Designing an antibody against a yeast cyclin-like subunit

The surface our antibody covers is a patch of helices and loops, where lysine and arginine side chains lie beside a cluster of aromatic rings. It belongs to the cyclin N-terminal domain of the RNA polymerase II holoenzyme cyclin-like subunit from Debaryomyces hansenii.

Here is the target: ESRRKLLLLEKKMIQNGFIKDYPNVEYDANTRIYLHNLLIKLGRRLNVRQIALATAEIYMSRFLIKVSLKEINVYLLVTTCLYAACKIEECPQHIRLITSEARNLWPEYIPQDVTKLAEFEFYLI

And here is the starting antibody Fv: VH: QVQLVQSGAEVKKPGASVKVSCKGSGYTFRVYDIHWVRQAPGQRLEWIGEIHPFFGGAKYNQKFKGRVTLTVDISASTAYMELSSLRSEDTAVYYCAREDFGEGGYEGLIWGQGTLVTVSS VL: DVVMTQSPLSLPVTPGEPASISCRSSQSLLASSGNNFLNWYLQKPGQSPQLLIYGASNRYSGVPDRFSGSGSGTDFTLKISRVEAEDVGVYYCMQDLGSHLTFGQGTKVEIK

Predicted starting complex, target first:
């Protein structure tokens, strides 16, 4: 069932132009370092505890192990994972604030419509 | 040791183009974003743009939009800045700079040595 | 764009004496995290800029403790408690909170 939701997520992400339909995205140590750096860049702009950053990294790792795509909108992934992690660690960030800070960093990758971030979060669960 | 080595000085005529290279070594090139900054004689430092080597996306200062293109060659660990339709006011030292992450997180920029571009009529 | 304004633009100093450089931003650089997105760079003659202070007050690795940064929001200060001959050059403040990086005009520190 979780794998069916992941397959539906891949289709939705392709339809929305978040990623290209490529086989086998390899999650390696270099990708992990890049995602960590993105998370740090966003997190230092927000009132975020270290535990929430750690939870967000776990969310990203679990997602990218299961999703076999060559290109992904990692900037939206980082933003959404941090948003979700902050909620789980009981230090929620307002969706408009986190989206605004993410757009300052990555305007070409973060949609202005905050409902896209909420939609993506739904597929992470 | 992290190092950014830029291409050599160039002399160009107005209306020409210049392409400055920036080779990164001592680190995994694709995992750190690259900024480009210039400094005209006696002027402040001016940000040109940023490129994300992992996906190749770029962000530009609107002042340069339409004249500047940032690219990367991951296999060569090299970033490029191309500036077209050169004017005399484009005479400057052009720097590439890599984002730096330390034990305390993001700390700022590590700079290349600079490339002098002279535009003379 | 966030406008960065430094003062003074020229600062002749006597070795061993303190120096102070001011930087003001047109918008607050204080994020909701409590971090100030203000860095200080030194460009020594004939060299590229080198990082001194990040986050308004944190010394970069290897930077002597005679350099200190302070301030928050829109007003920031770099202090050199005892200027040495090797400290000559142009000092720049830079902000990286907005979507573009912007720099102050620079403050030229020289021995008089």
């Amino acid at each position: 069932e979780s794998r069916r939701k992941l397959l539906l997520l891949e289709k939705k992400m392709i339809q929305n132009g978040f990623i290209k339909d490529y086989p086998n995205v390899e999650y390696d140590a270099n990708t992990r370092i890049y995602l960590h750096n993105l998370l740090i860049k966003l997190g230092r702009r927000l009132n975020v505890r270290q535990i929430a950053l750690a939870t967000a990294e776990i969310y990203m790792s679990r997602f990218l192990i299961k999703v076999s795509l060559k290109e992904i909108n990692v900037y939206l992934l980082v933003t959404t994972c941090l948003y979700a992690a902050c909620k789980i660690e009981e230090c929620p960030q307002h969706i408009r604030l986190i989206t605004s800070e993410a757009r300052n960093l990555w305007p070409e990758y973060i949609p202005q419509d905050v409902t896209k971030l909420a939609e993506f979060e739904f597929y992470l669960i | 040791q992290v190092q950014l080595v830029q291409s050599g000085a160039e002399v160009k005529k107005p209306g020409a183009s210049v392409k400055v290279s920036c080779k990164g070594s001592g680190y995994t090139f694709r995992v750190y974003d690259i900024h480009w900054v210039r400094q005209a004689p006696g002027q402040r430092l001016e940000w040109i743009g940023e490129i994300h080597p992992f996906f190749g996306g770029a962000k530009y200062n609107q002042k340069f939009k339409g004249r500047v293109t940032l690219t990367v060659d991951i296999s060569a660990s090299t970033a490029y800045m191309e500036l077209s339709s050169l004017r005399s006011e484009d005479t400057a030292v052009y720097y590439c700079a890599r984002e730096d992450f330390g034990e305390g997180g993001y700390e700022g920029l590590i700079w290349g040595q600079g490339t002098l571009v002279t535009v003379s009529s | 764009d966030v406008v960065m304004t430094q003062s003074p633009l020229s600062l002749p100093v006597t070795p061993g004496e303190p120096a102070s450089i001011s930087c003001r931003s047109s918008q607050s650089l204080l994020a909701s995290s409590g971090n100030n997105f203000l860095n200080w760079y030194l460009q020594k003659p004939g060299q590229s800029p080198q990082l001194l202070i990040y986050g308004a007050s944190n010394r970069y690795s290897g930077v002597p403790d005679r350099f200190s940064g302070s301030g928050s929001g829109t007003d920031f200060t770099l202090k050199i408690s005892r200027v040495e001959a090797e400290d000559v050059g142009v000092y720049y403040c830079m902000q990286d909170l907005g979507s573009h990086l912007t720099f102050g005009q620079g403050t030229k520190v020289e021995i008089k």

Antibody residues are marked HC for heavy chain or LC for light chain and numbered sequentially along each; unmarked residues are the target's. Every structure and outcome here is computed, with nothing measured in a lab. We compare each candidate with the working design, the best one so far.

We begin with HC H52F + LC A31Y, and predicted affinity increases. In CDR-H2, the histidine lay against Y75, whereas the phenylalanine meets W106 and Y109. In CDR-L1, the tyrosine keeps alanine's contact with R45 and adds a hydrogen bond to E101. Either aromatic packing or the longer polar reach could be responsible. Both mutations enter the working design.

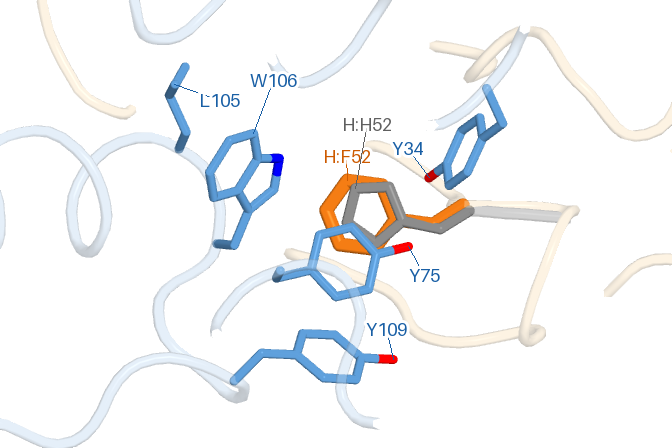
HC H52F near Y75, W106 and Y109, with the old side chain gray, the new one orange and target residues blue. Each close-up shows one of several predicted models, with close polar atoms joined by dashes; some don't hold up in repeat predictions, and the text doesn't count them.

With HC F52Y + LC F37D, computed binding goes down. The tyrosine keeps Y109 but loses W106, while the CDR-L1 aspartate trades packing against R44 and R45 for a salt bridge to R44. HC D33 and HC E50 also lose their salt bridges to K41. The new charge pair apparently cannot repay these losses, and we keep neither mutation.

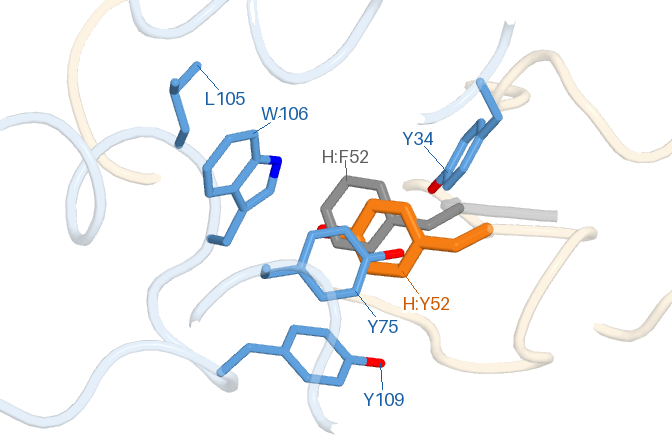
HC F52Y beside Y75, W106 and Y109.

Next is HC D33N + LC S33D, for which predicted affinity decreases. The CDR-H1 asparagine still hydrogen-bonds to Y34, but loses the packing there and, being neutral, the salt bridge to K41. In CDR-L1, a hydrogen bond to the R44 backbone gives way to one with N47. Either change could be the costly one.

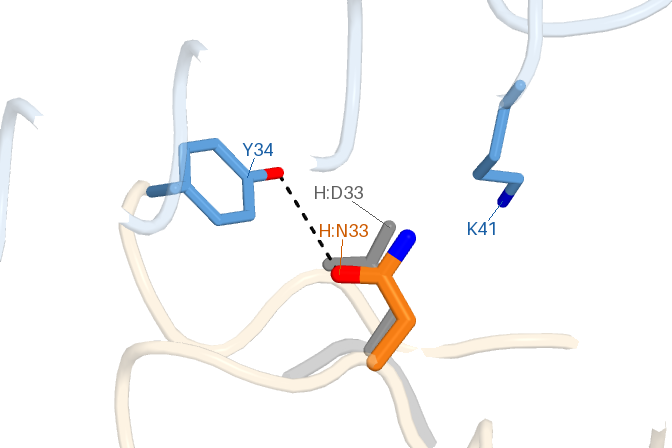
HC D33N with Y34 and K41.

HC G105L + LC D96E sends computed binding down. The CDR-H3 glycine only grazed I40, and leucine finds no stable partner. The CDR-L3 glutamate preserves the salt bridge to R44 and adds a hydrogen bond from its backbone to R45. These contacts do not explain the decline.

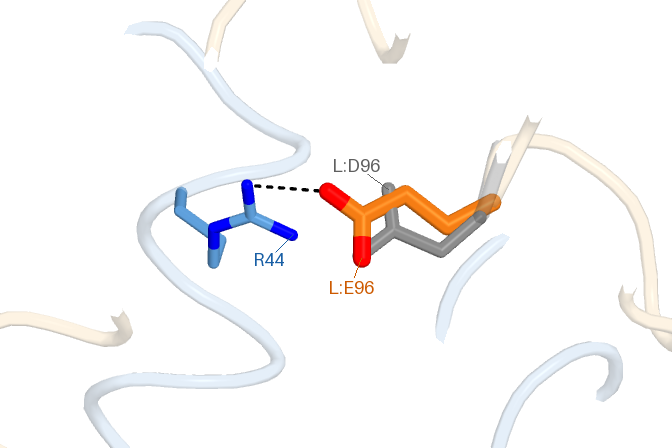
LC D96E next to R44.

For HC F55D + LC S33D + LC S99A, predicted affinity decreases sharply. Previously, HC F55 rested on V74 and Y75, LC S33 bonded to the R44 backbone, and LC S99 brushed N104. Now the antibody cannot be placed reliably. A charge facing a hydrophobic patch is a plausible cause, though it is not tested alone.

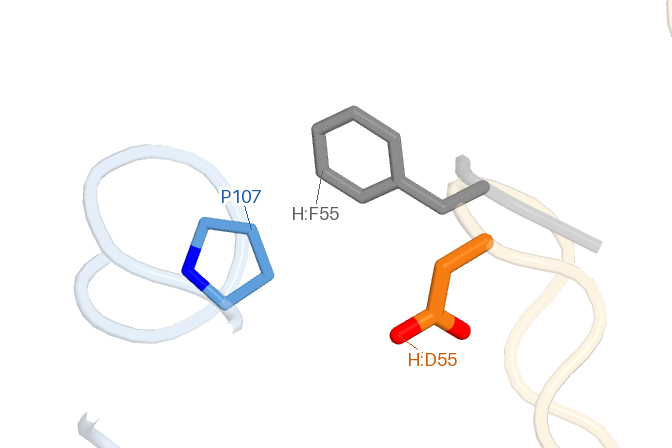
HC F55D near P107, with the old binder laid onto the new pose.

Our next candidate is HC T28D + HC Y106E + LC F37W, and computed binding goes down a long way. HC T28 had touched N30, HC Y106 had leaned on R44, and LC F37 on R44 and R45. There is no trustworthy new pose, so we can only suspect that disturbing the rings around these arginines matters.

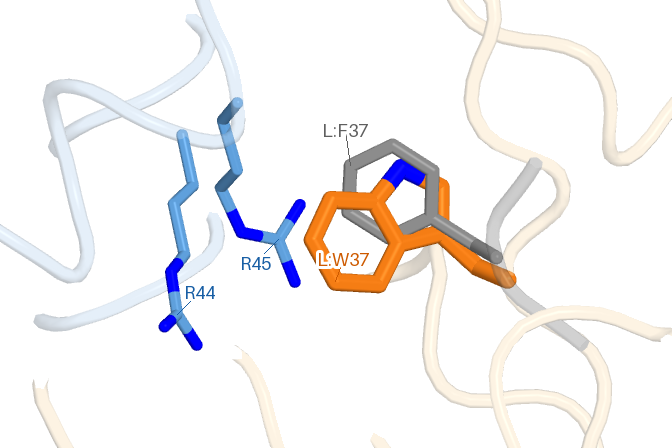
LC F37W with R44 and R45.

With HC Y32H + LC A56G, predicted affinity increases slightly. The CDR-H1 residue exchanges faint contact with I33 and N37 for faint contact with Y34, and the CDR-L2 position has no lasting contact before or after. Elsewhere, HC T28 gains a hydrogen bond to N30, while HC D33 loses its salt bridge to K41. The benefit may be indirect. We carry both mutations forward.

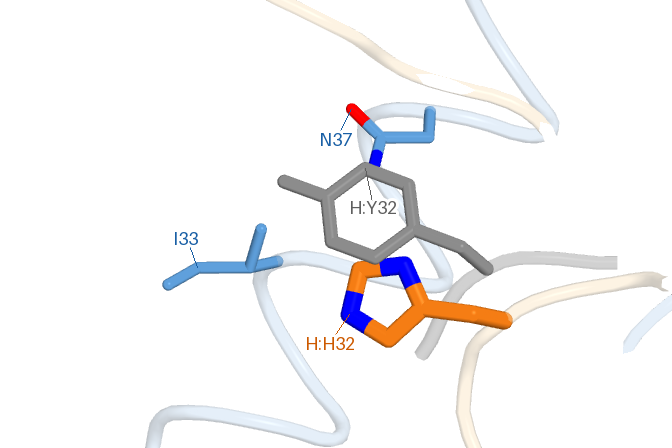
HC Y32H near I33 and N37.

Now take HC K59M + LC F37N: computed binding goes down steeply. In CDR-H2, methionine still lies against P107 but cannot supply lysine's hydrogen bond to the N104 backbone. The small asparagine hardly reaches R44, where phenylalanine covered R44 and R45. Both losses may contribute.

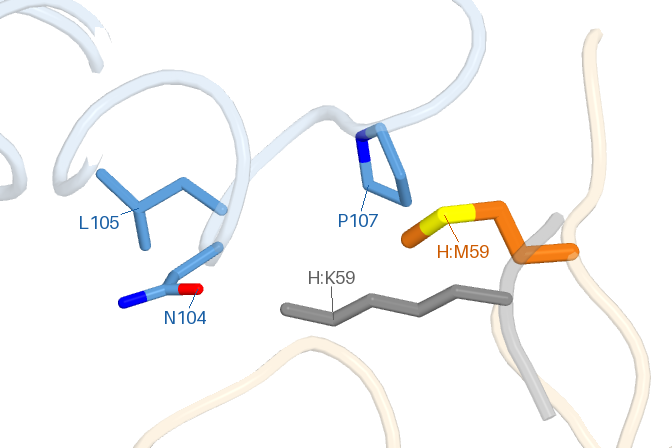
HC K59M alongside N104, L105 and P107.

For HC A58R + LC Y31Q + LC D96Y, predicted affinity decreases. The CDR-H2 arginine, like alanine, only skims E108, and also brushes F18. The glutamine gives up tyrosine's current contact with R44 but hydrogen-bonds to E101 and the R45 backbone. LC Y96 replaces a salt bridge to R44 with a backbone hydrogen bond to R45. The whole pose shifts and HC T28 leaves N30, so local gains may come at a distant cost.

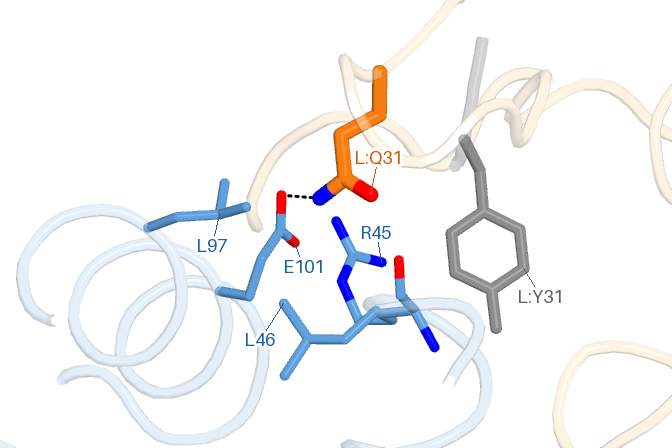
LC Y31Q near target residues R45, L97 and E101, with the old binder laid onto the new pose.

HC T28S + HC F55V + LC H100P nudges computed binding up. In CDR-H1, serine retains threonine's packing and hydrogen bond with N30. Valine lets go of E71 and N73 but holds Y75 and Y109, suggesting that a small hydrophobic group is enough here. In CDR-L3, neither histidine nor proline steadily touches the target. No single mutation can claim the gain, and all three join the working design.

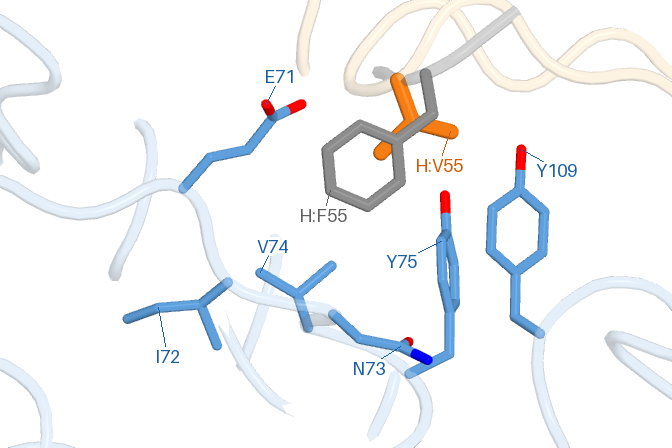
HC F55V among E71, N73, Y75 and Y109.

With HC H32Y + HC V55D, predicted affinity decreases greatly. The histidine had scarcely met N37, while the valine sat against Y75 and Y109; the new complex is too uncertain to read. Both candidates with aspartate at HC position 55 have fared this way, which suggests that the aromatic patch tolerates a carboxylate poorly.

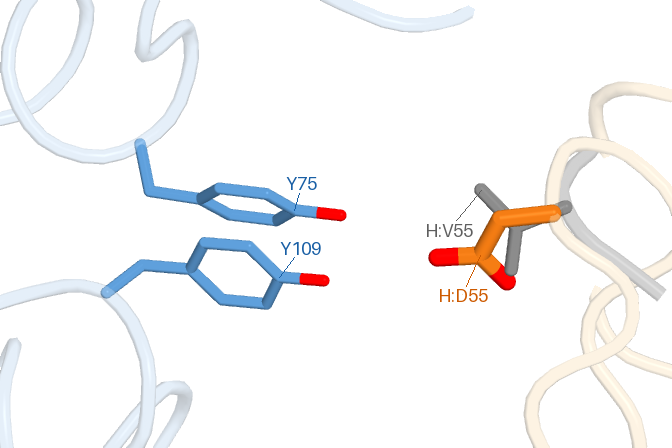
HC V55D near Y75 and Y109, with the old binder laid onto the new pose.

Then comes HC F52P + HC V55F, and computed binding goes down. Proline abandons W106 and only grazes Y34 and Y75. The restored phenylalanine spreads over Y22, V25, Y34, V74 and Y75, but HC E50 loses its salt bridge to K41. Broader packing at one position seemingly fails to make up for losses nearby.

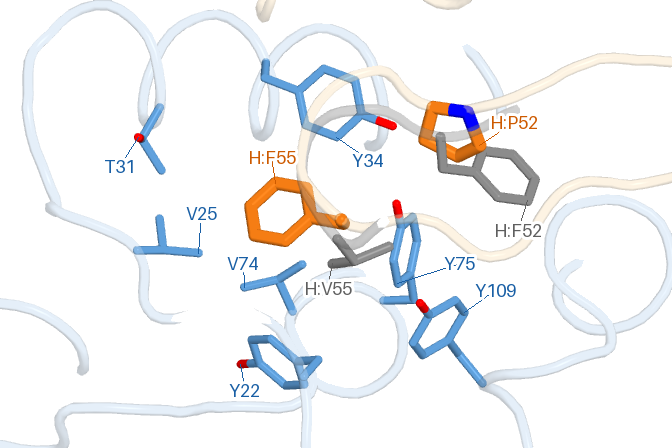
HC F52P + HC V55F with Y22, V25, Y34, V74 and Y75.

HC D33L + HC F101Q + LC D96M brings a large decrease in predicted affinity. HC D33 had hydrogen-bonded to Y34, HC F101 in CDR-H3 had covered N37, I40 and K41, and LC D96 had lightly touched R44 and R45. No dependable pose emerges. Removing a polar bond and a hydrophobic ring together may be too disruptive.

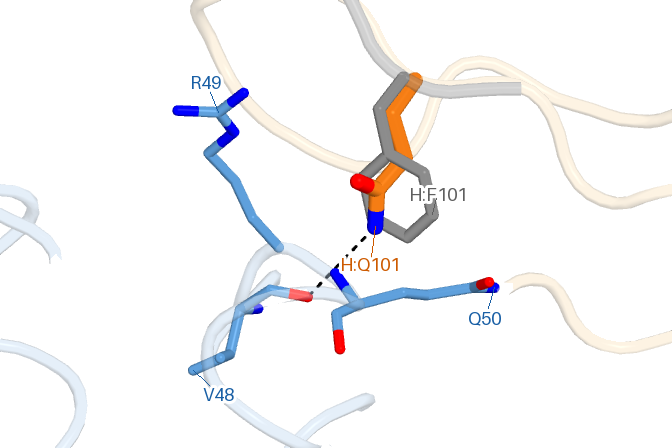
HC F101Q near V48, R49 and Q50, with the old binder laid onto the new pose.

With LC N35D + LC L97Y, computed binding is essentially unchanged. In CDR-L1, aspartate swaps a hydrogen bond to the R44 backbone for packing and a salt bridge with that arginine. In CDR-L3, tyrosine keeps the backbone hydrogen bond to R45, packs against it and bonds to E101. The cost of stripping water from these polar groups may cancel their benefit. The working design stays as it is.

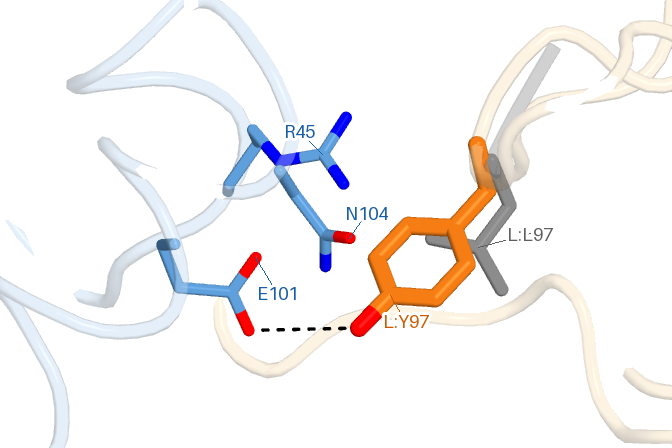
LC L97Y with R45, E101 and N104.

The best design overall therefore carries HC T28S + HC Y32H + HC H52F + HC F55V + LC A31Y + LC A56G + LC H100P, and its predicted affinity is far above that of the start.

Here is its sequence: VH: QVQLVQSGAEVKKPGASVKVSCKGSGYSFRVHDIHWVRQAPGQRLEWIGEIFPFVGGAKYNQKFKGRVTLTVDISASTAYMELSSLRSEDTAVYYCAREDFGEGGYEGLIWGQGTLVTVSS VL: DVVMTQSPLSLPVTPGEPASISCRSSQSLLYSSGNNFLNWYLQKPGQSPQLLIYGGSNRYSGVPDRFSGSGSGTDFTLKISRVEAEDVGVYYCMQDLGSPLTFGQGTKVEIK

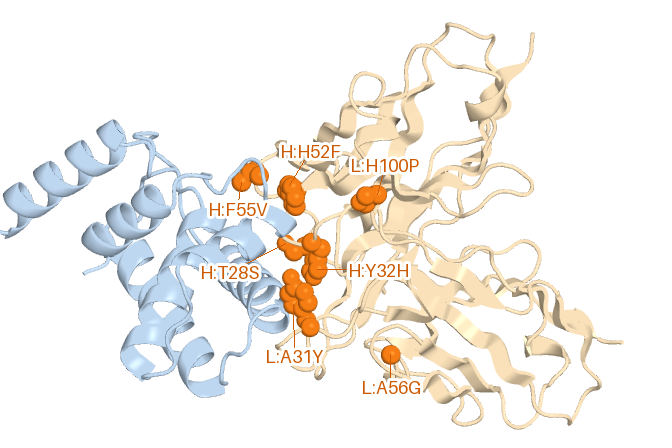
The whole final complex, with the target pale blue, the binder pale orange and side chains that differ from the start as orange spheres.

So what does this target want? Since the mutations came in groups, each preference is an inference. On the aromatic patch, the predictions favor a hydrophobic CDR-H2: HC F52 against W106, HC F54 against Y34 and V74, and valine or phenylalanine at HC position 55 against Y75. Around K41, they favor keeping the acids HC E50 and HC E99 and the ring of HC F101. At R44 and R45, they favor aromatic cover from HC Y106, LC Y31 and LC F37.

The favored hydrogen bonds run from a small hydroxyl side chain at HC position 28 to N30, from HC D33 to Y34, from HC K59 to the N104 and L105 backbone, from LC Y31 to E101, and from LC S33 to the R44 backbone.

The predictions argue against aspartate at HC position 55, tyrosine or proline at HC position 52, and replacing LC F37. They also discourage adding acids simply because the surface carries positive charges: no candidate that introduces one makes computed binding go up.